Designing a minibinder against PhnG

A tryptophan on a beta strand of the target lay among several hydrophobic side chains of the starting binder. That target was PhnG, a subunit of alpha-D-ribose 1-methylphosphonate 5-triphosphate synthase from Gammaproteobacteria. Every structure and outcome described here was predicted by a model, and none was measured.

Target sequence: MHADTATRQHWMSVLAHSQPAELAARLNALNITADYEVIRAAETGLVQIQARMGGTGERFFAGDATLTRAAVRLTDGTLGYSWVQGRDKQHAERCALIDALMQQSRHFQNLSETLIAPLDADRMARIAARQAEVNASRVDFFTMVRGDNA

Starting binder, 72 residues: DVDESPKEWEIRDEDFKVKAIKLPDGTIKVTIQFENEKDELLTYEFKVKDLQELKDELPNFLAKYFAMAFSN

In silico complex, binder last:
């Protein structure tokens, strides 16, 4: 038995956005040891985006994105994969290992509660802090303009 | 009055292909394709607000749809 597709999509999304330092700290605190084999060594690449004005026009370079991916296999054959933004190869390997462990029923509940949910909360906190910073800039601007009316 | 902005985008990678098309409402329809070991093409569609969202969220989309395409 394993988590359904929607549940796996969730933890894969959380891992894809996780910060390397936060993940490493939380994972280390769990003291999990697992034997695994690296199937695909972590590889960083620039994925190029080509654009076209219309269906018959020539393609031209429109930008890129940085992506690191990895794959591991646990001793029971379970495969874990990672797709992370940026260049941190160790982080990508850790995410692949966590994906594999999350598929094992003996690890699922503990990792969901102690790693995935806190990492998702960390992401939400970063989004909220960014929004608060933007709002503070707007408040300072509005206060200055409205103060002229006072 | 002639729109000179791009209408289509493509990403080619050894593991996946992405095609994106600008829709009349200004959003972008994205197609991600994976090829499994049997040479079957597994295709997933979704929408993004703009190209920047596609670039920022590409790992998330790949992770999400890879989980649908490839199970242990």
């Amino acid at each position: 038995m394993h988590a359904d597709t929607a549940t796996r999509q969730h933890w894969m999304s959380v891992l894809a956005h996780s910060q390397p330092a936060e993940l490493a700290a939380r994972l280390n605190a769990l003291n999990i040891t697992a034997d695994y084999e690296v199937i695909r060594a972590a590889e960083t690449g620039l994925v190029q985006i080509q654009a076209r004005m219309g269906g018959t026009g020539e393609r031209f370079f429109a930008g890129d994105a940085t992506l690191t991916r990895a794959a591991v296999r646990l001793t029971d054959g379970t495969l874990g994969y990672s797709w992370v933004q940026g260049r941190d190869k160790q982080h990508a390997e850790r995410c692949a290992l966590i994906d594999a462990l999350m598929q094992q029923s003996r690890h699922f509940q503990n990792l969901s509660e102690t790693l995935i949910a806190p990492l998702d909360a960390d992401r939400m906190a970063r989004i909220a802090a960014r929004q608060a910073e933007v709002n503070a800039s707007r408040v300072d601007f509005f206060t200055m303009v409205r103060g002229d009316n006072a | 009055d002639v729109d000179e902005s791009p209408k289509e985008w493509e990403i080619r990678d050894e593991d996946f292909k992405v095609k994106a098309i600008k829709l009349p409402d200004g959003t972008i329809k994205v197609t991600i394709q994976f090829e499994n070991e049997k040479d079957e093409l597994l295709t997933y569609e979704f929408k993004v607000k703009d190209l920047q969202e596609l670039k920022d969220e590409l790992p998330n989309f790949l992770a999400k749809y890879f989980a649908m395409a490839f199970s242990n």

The tryptophan, Trp83, touched binder Phe16, Leu62, Ala63 and Phe66. The binder's first strand paired with the backbone of target Gln50 and Arg52, and an acidic stretch at its end met target Arg40 and Arg69. The binder's helix also ran along the target helix bearing Gln9, Ser13 and His17. Each candidate was built on, and compared with, the best design so far, called the incumbent.

Applied to the starting binder, p.Asn60Ser + p.Lys64Gln + p.Phe70Lys was predicted to be highly beneficial for binding. Ser60 preserved the hydrogen bond to target Ser13, and Gln64 lay against target Gln9 and Ser13. Lys70 rested on target Tyr81, whereas the phenylalanine had only grazed target Arg8, which now hydrogen bonded to binder Ser71. Polar side chains may have suited this polar surface, although the credit could not be divided. This candidate became the incumbent.

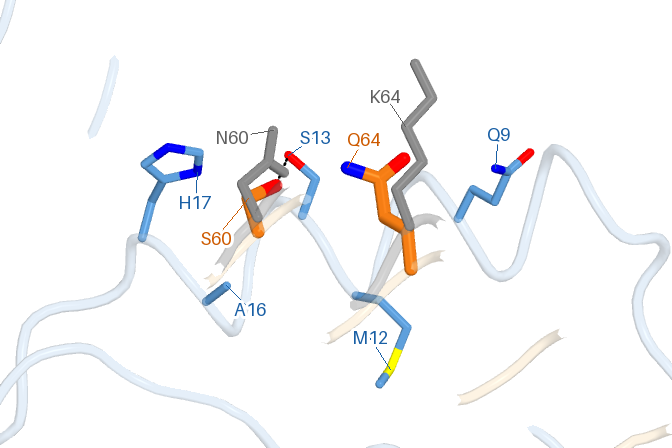
Binder p.Asn60Ser + p.Lys64Gln, old side chains gray and new ones orange, with target Gln9, Ser13 and His17 in blue. Here and below, any dashes link polar atoms that lie close in one sampled model; the discussion ignores those that don't recur across predictions.

With p.Glu8Lys + p.Arg12Lys + p.Glu14His, the modelled complex seemed far more loosely bound. Binder position 8 lost its backbone pairing with target Arg52, position 14 lost its salt bridge to target Arg40, and the binder shifted. Removing negative charge probably weakened the attraction to this arginine-rich region. The incumbent stayed.

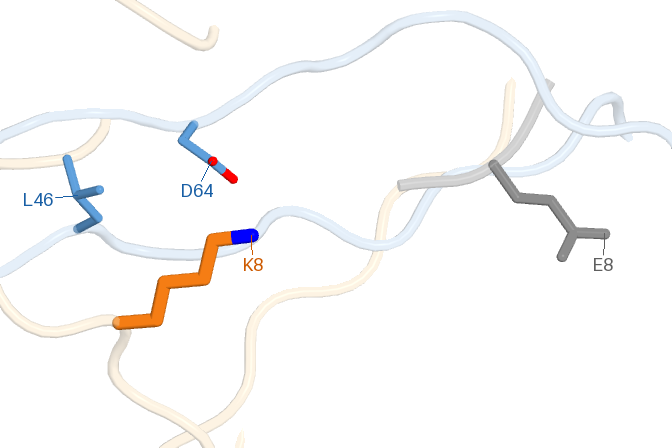
Binder p.Glu8Lys with target Leu46 and Asp64, the old binder superimposed on the new pose.

The predicted effect of p.Tyr44Phe + p.Lys55Leu on affinity was detrimental. Binder position 44 had no lasting target contact in either form, and Leu55 touched target Ile49 as the lysine had. Binder Met68 lost contact with target Gln9, but the contacts offered no clear explanation. Neither mutation was kept.

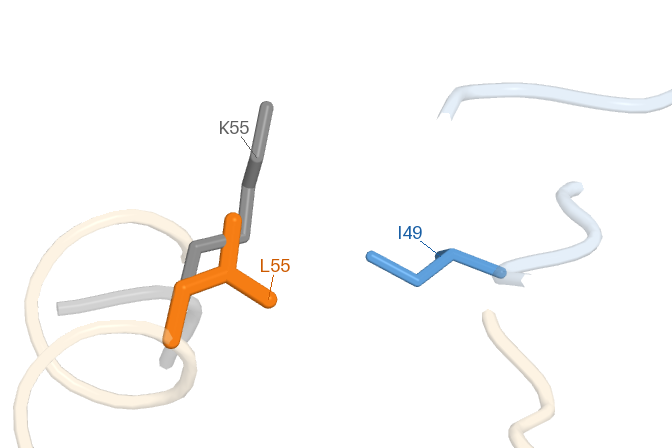
Binder p.Lys55Leu beside target Ile49.

Introduced into the incumbent, p.Pro6Gly + p.Lys7Gly + p.Gln64Lys produced a large loss in predicted binding. Pro6 had nestled against target Ala51, Met53 and Phe60, and Lys7 had paired with the backbone of target Arg52. The glycines kept none of this, plausibly because they offered little surface and loosened the start of the strand. Lys64 still touched target Gln9 but no longer Ser13. The candidate was dropped.

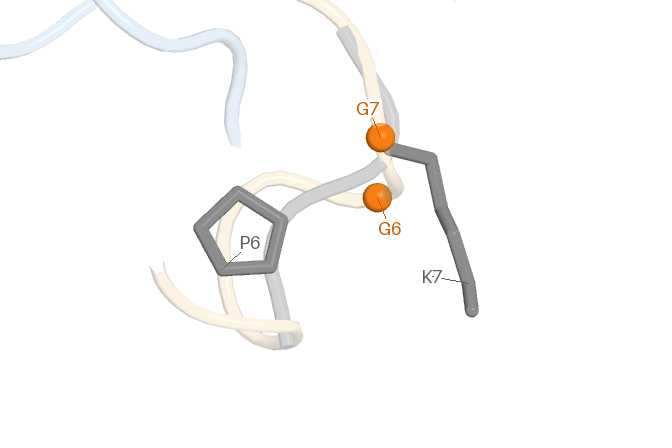
Binder p.Pro6Gly + p.Lys7Gly, the old binder superimposed on the new pose.

Applied to the incumbent, p.Arg12Asp + p.Leu58Gly + p.Lys70Met was predicted to be highly detrimental to binding. Asp12 removed a positive charge from beside target Arg59, and Met70 still met target Tyr81. Leu58 had only brushed target Val47 and Leu67, but glycine there may have destabilized the binder's helix, whose Lys55 left target Ile49. The incumbent stayed.

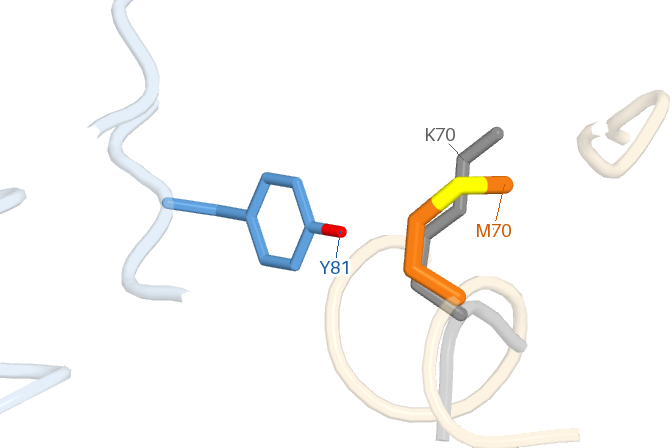
Binder p.Lys70Met beside target Tyr81.

With p.Pro59Val + p.Ala67Tyr, the computed complex seemed much more loosely bound. Pro59 had fitted against target Leu67, Val84 and Gln85, whereas valine met target Ala16 and His17. Binder Tyr67 kept target Arg8 but exchanged Met12 for Tyr81, and binder Asp13 and Asp15 lost salt bridges. The new shapes may have seated the helix less well, and neither was retained.

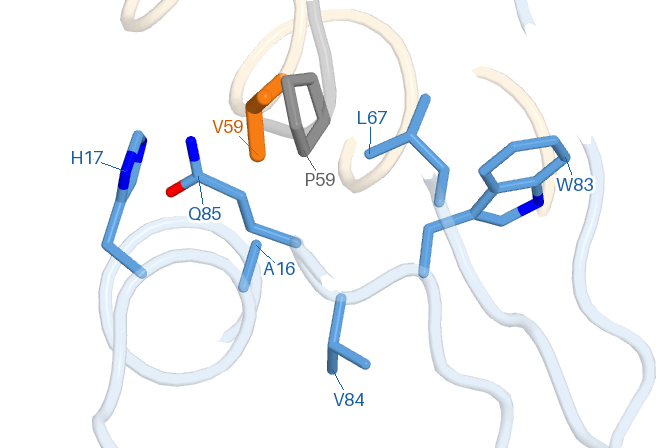
Binder p.Pro59Val among target Ala16, His17, Leu67, Val84 and Gln85.

The expected effect of p.Pro59Asp + p.Phe66Val + p.Met68Leu on affinity was strongly detrimental. The binder took a different pose, with Asp59 making no stable contact. Binder position 66 moved from target Tyr81 and Trp83 to Gln9, while position 68 moved from target Thr5 and Gln9 to Trp83. Charge at a largely nonpolar site and the loss of an aromatic ring were both plausible causes. The candidate was discarded.

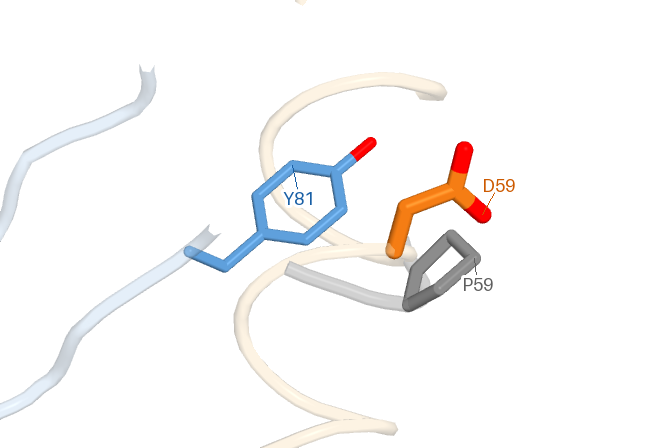
Binder p.Pro59Asp with target Tyr81, the old binder superimposed on the new pose.

Introduced into the incumbent, p.Phe34Ile + p.Asp50Ser produced a gain in predicted binding. Neither position held a contact with the target before or after. Binder Leu58 settled against target Leu67, while binder Ala63 left target Trp83. An adjustment within the binder's fold was possible, but the contacts did not establish the cause. Both mutations were carried forward in the new incumbent.

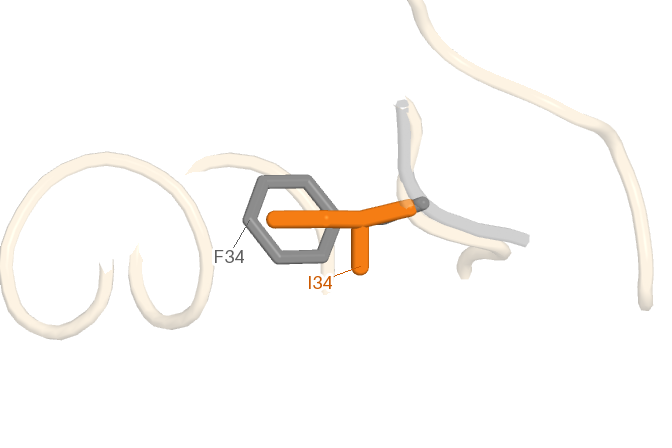
The binder side chains exchanged in p.Phe34Ile.

Applied to this new incumbent, p.Gln64Lys + p.Phe66Ser + p.Lys70Phe was predicted to be very detrimental to binding. Lys64 lacked the glutamine's hydrogen bond to target Gln9. Ser66 hydrogen bonded to target Trp83 but gave up the ring's packing against that residue and Tyr81. Phe70 reached target Ile39 as well as Tyr81, apparently without making up the difference. None was kept.

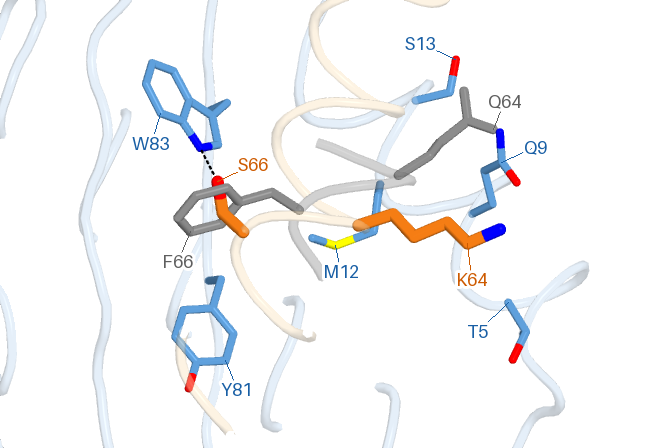
Binder p.Gln64Lys + p.Phe66Ser with target Thr5, Gln9, Tyr81 and Trp83.

With p.Pro59Lys + p.Phe66Pro, the modelled complex seemed far more loosely bound. The binder docked differently: Lys59 lost the contacts with target Leu67, Val84 and Gln85, and Pro66 left the target's aromatic pair and merely grazed its Gln9. Proline lacks a backbone hydrogen bond donor, so at position 66 it may also have distorted the helix. The incumbent stayed.

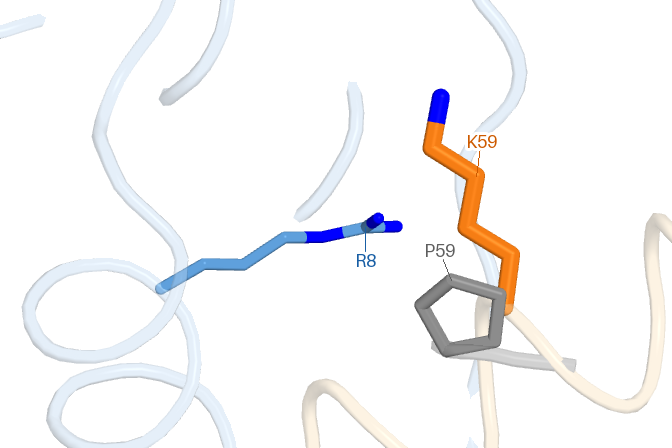
Binder p.Pro59Lys with target Arg8, the old binder superimposed on the new pose.

The predicted effect of p.Leu58Phe + p.Ser60Trp on affinity was strongly detrimental. Phe58 lost the leucine's contact with target Leu67, and Trp60 replaced a hydrogen bond to target Ser13 with glancing contact there and at Ala16. Large rings probably fitted poorly along this part of the helix. Both were rejected.

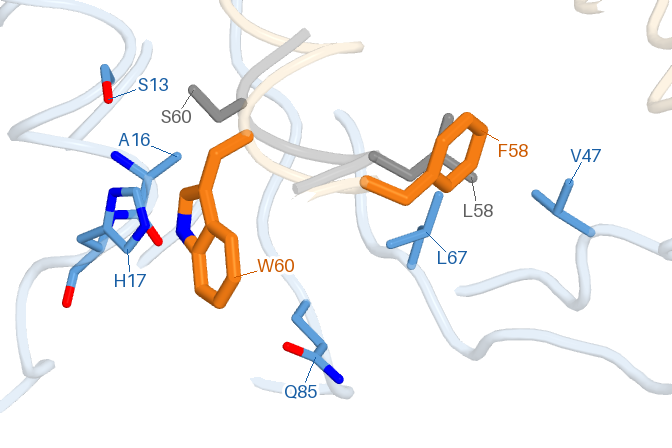
Binder p.Leu58Phe + p.Ser60Trp with target Ser13, Ala16, Val47 and Leu67.

Introduced into the incumbent, p.Lys55Leu + p.Phe66Glu produced a loss in computed binding. Binder position 55 moved from target Ile49 to Met144. Glu66 stayed against target Tyr81, hydrogen bonded to Trp83 and formed a salt bridge with Arg40. These polar contacts may have partly offset the missing ring, but the incumbent remained.

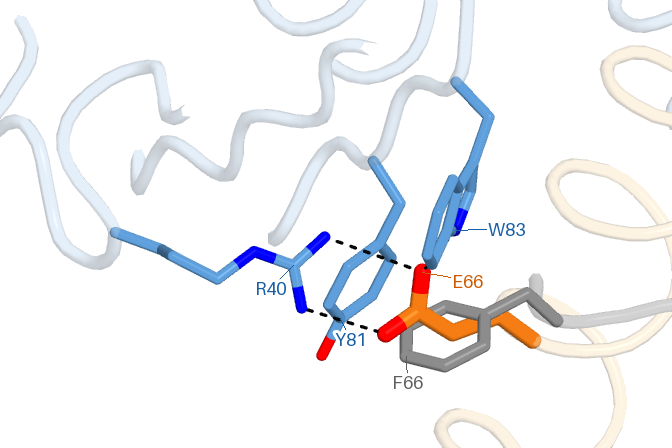
Binder p.Phe66Glu among target Arg40, Tyr81 and Trp83.

Applied to the incumbent, p.Trp9Tyr + p.Glu14Trp + p.Ala67Glu was predicted to be highly detrimental to binding. Trp14 traded the salt bridge with target Arg40 for broad packing that included target Leu67, Arg69 and Trp83, and Glu67 paired with target Arg8. However, the binder shifted, Tyr9 lost the tryptophan's hold on target Ile49 and Ala51, and binder Lys7 came unpaired from target Arg52. The new contacts apparently could not compensate for a loosened strand, and the candidate was dropped.

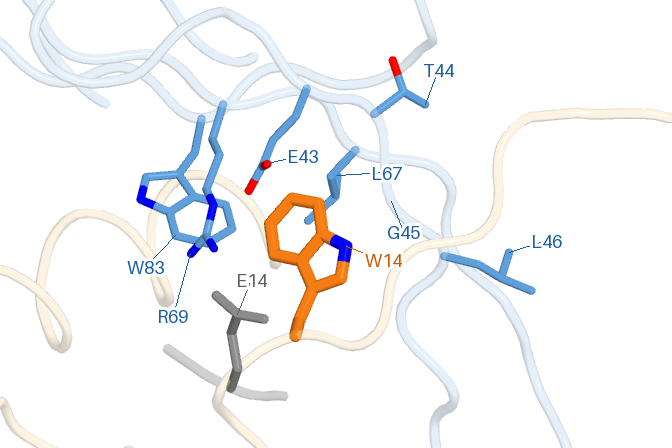
Binder p.Glu14Trp with target Thr44, Gly45, Leu67, Arg69 and Trp83.

With p.Ser5Trp + p.Glu10Met, the predicted complex seemed much more loosely bound. Trp5, like the serine, only skimmed target Met53. Met10 kept the backbone pairing with target Gln50 and lay against Arg59, but could not form the glutamate's salt bridge. Binder Trp9 left target Ile49 and other salt bridges rearranged, suggesting that the charge had helped position the strand. The incumbent stayed.

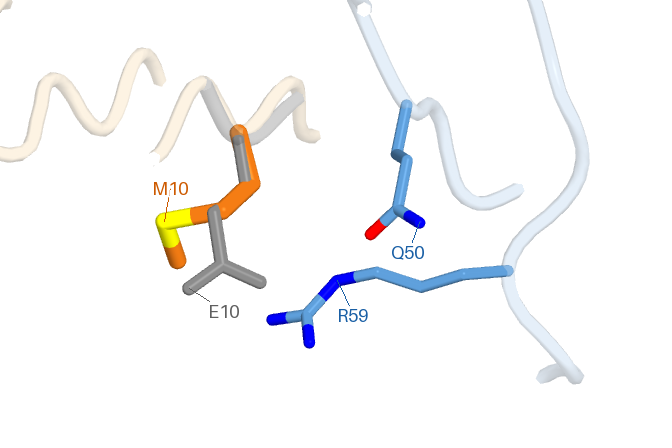
Binder p.Glu10Met beside target Gln50 and Arg59.

The expected effect of p.Glu8Arg + p.Glu10Arg + p.Phe66Leu on affinity was strongly detrimental. In a different pose, positions 8 and 10 lost their backbone pairing with target Arg52 and Gln50. Binder Arg8 found target Leu46 and Asp64 instead, and Leu66 kept target Tyr81 but lost Trp83. Repulsion from the target's arginines was a likely contributor. None was retained.

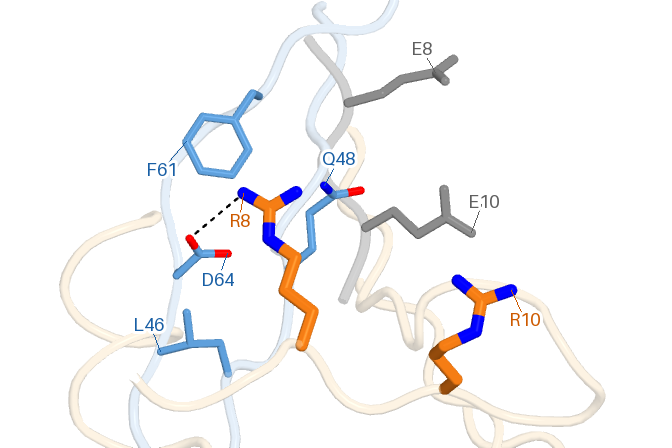
Binder p.Glu8Arg + p.Glu10Arg with target Leu46, Gln48, Phe61 and Asp64, the old binder superimposed on the new pose.

Introduced into the incumbent, p.Lys55Ile + p.Tyr65Gln produced a large loss in predicted binding. Ile55 still touched target Ile49, and Gln65 gave up only a faint contact with target Gln9, although binder Glu14 lost its salt bridge to target Arg40. The local contacts explained little, and the binder's own fold may have suffered. The candidate was discarded.

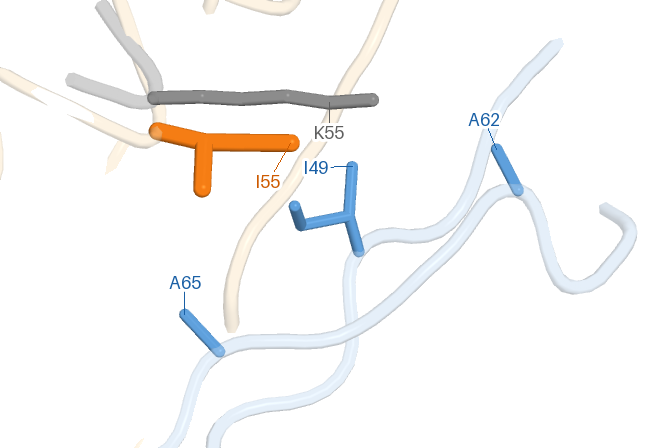
Binder p.Lys55Ile with target Ile49, Ala62 and Ala65.

The best design overall carried p.Phe34Ile + p.Asp50Ser + p.Asn60Ser + p.Lys64Gln + p.Phe70Lys. It was predicted to bind far better than the starting binder, and its interface was modelled with confidence.

Final binder: DVDESPKEWEIRDEDFKVKAIKLPDGTIKVTIQIENEKDELLTYEFKVKSLQELKDELPSFLAQYFAMAKSN

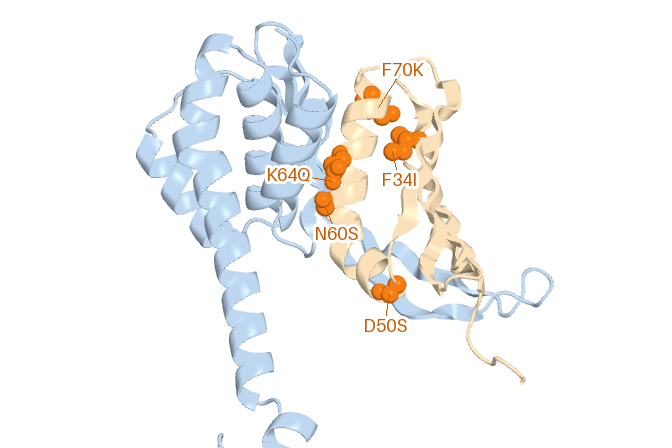
The final complex, with the target pale blue, the binder pale orange and the side chains that differ from the start as orange spheres.

Because mutations always came in groups, the preferences at individual positions remained inferences. Along the binder's first strand, the predictions favored intact backbone pairing with target Gln50 and Arg52, with nonpolar Pro6, Trp9 and Ile11 covering the surface around target Ile49 and Ala51. They favored acidic side chains at binder positions 8, 10 and 13 to 15, near target Arg52, Arg59, Arg40 and Arg69, although positions 11, 13 and 15 were never varied.

On the binder's helix, the predictions favored Lys55 beside target Ile49, Leu58 and a compact Pro59 against target Leu67, and an aromatic Phe66 against target Tyr81 and Trp83, with Lys70 also on Tyr81. Facing the target helix, they favored small or hydrogen-bonding residues: Ser60, Gln64 and Ala67. Away from the interface, the pair Ile34 and Ser50 was preferred. They disfavored positive charge at binder positions 8 and 10, glycine at the start of the strand or in the helix, aliphatic replacements for Lys55, bulky rings at 58, 60 and 67, and every candidate that replaced Pro59 or Phe66.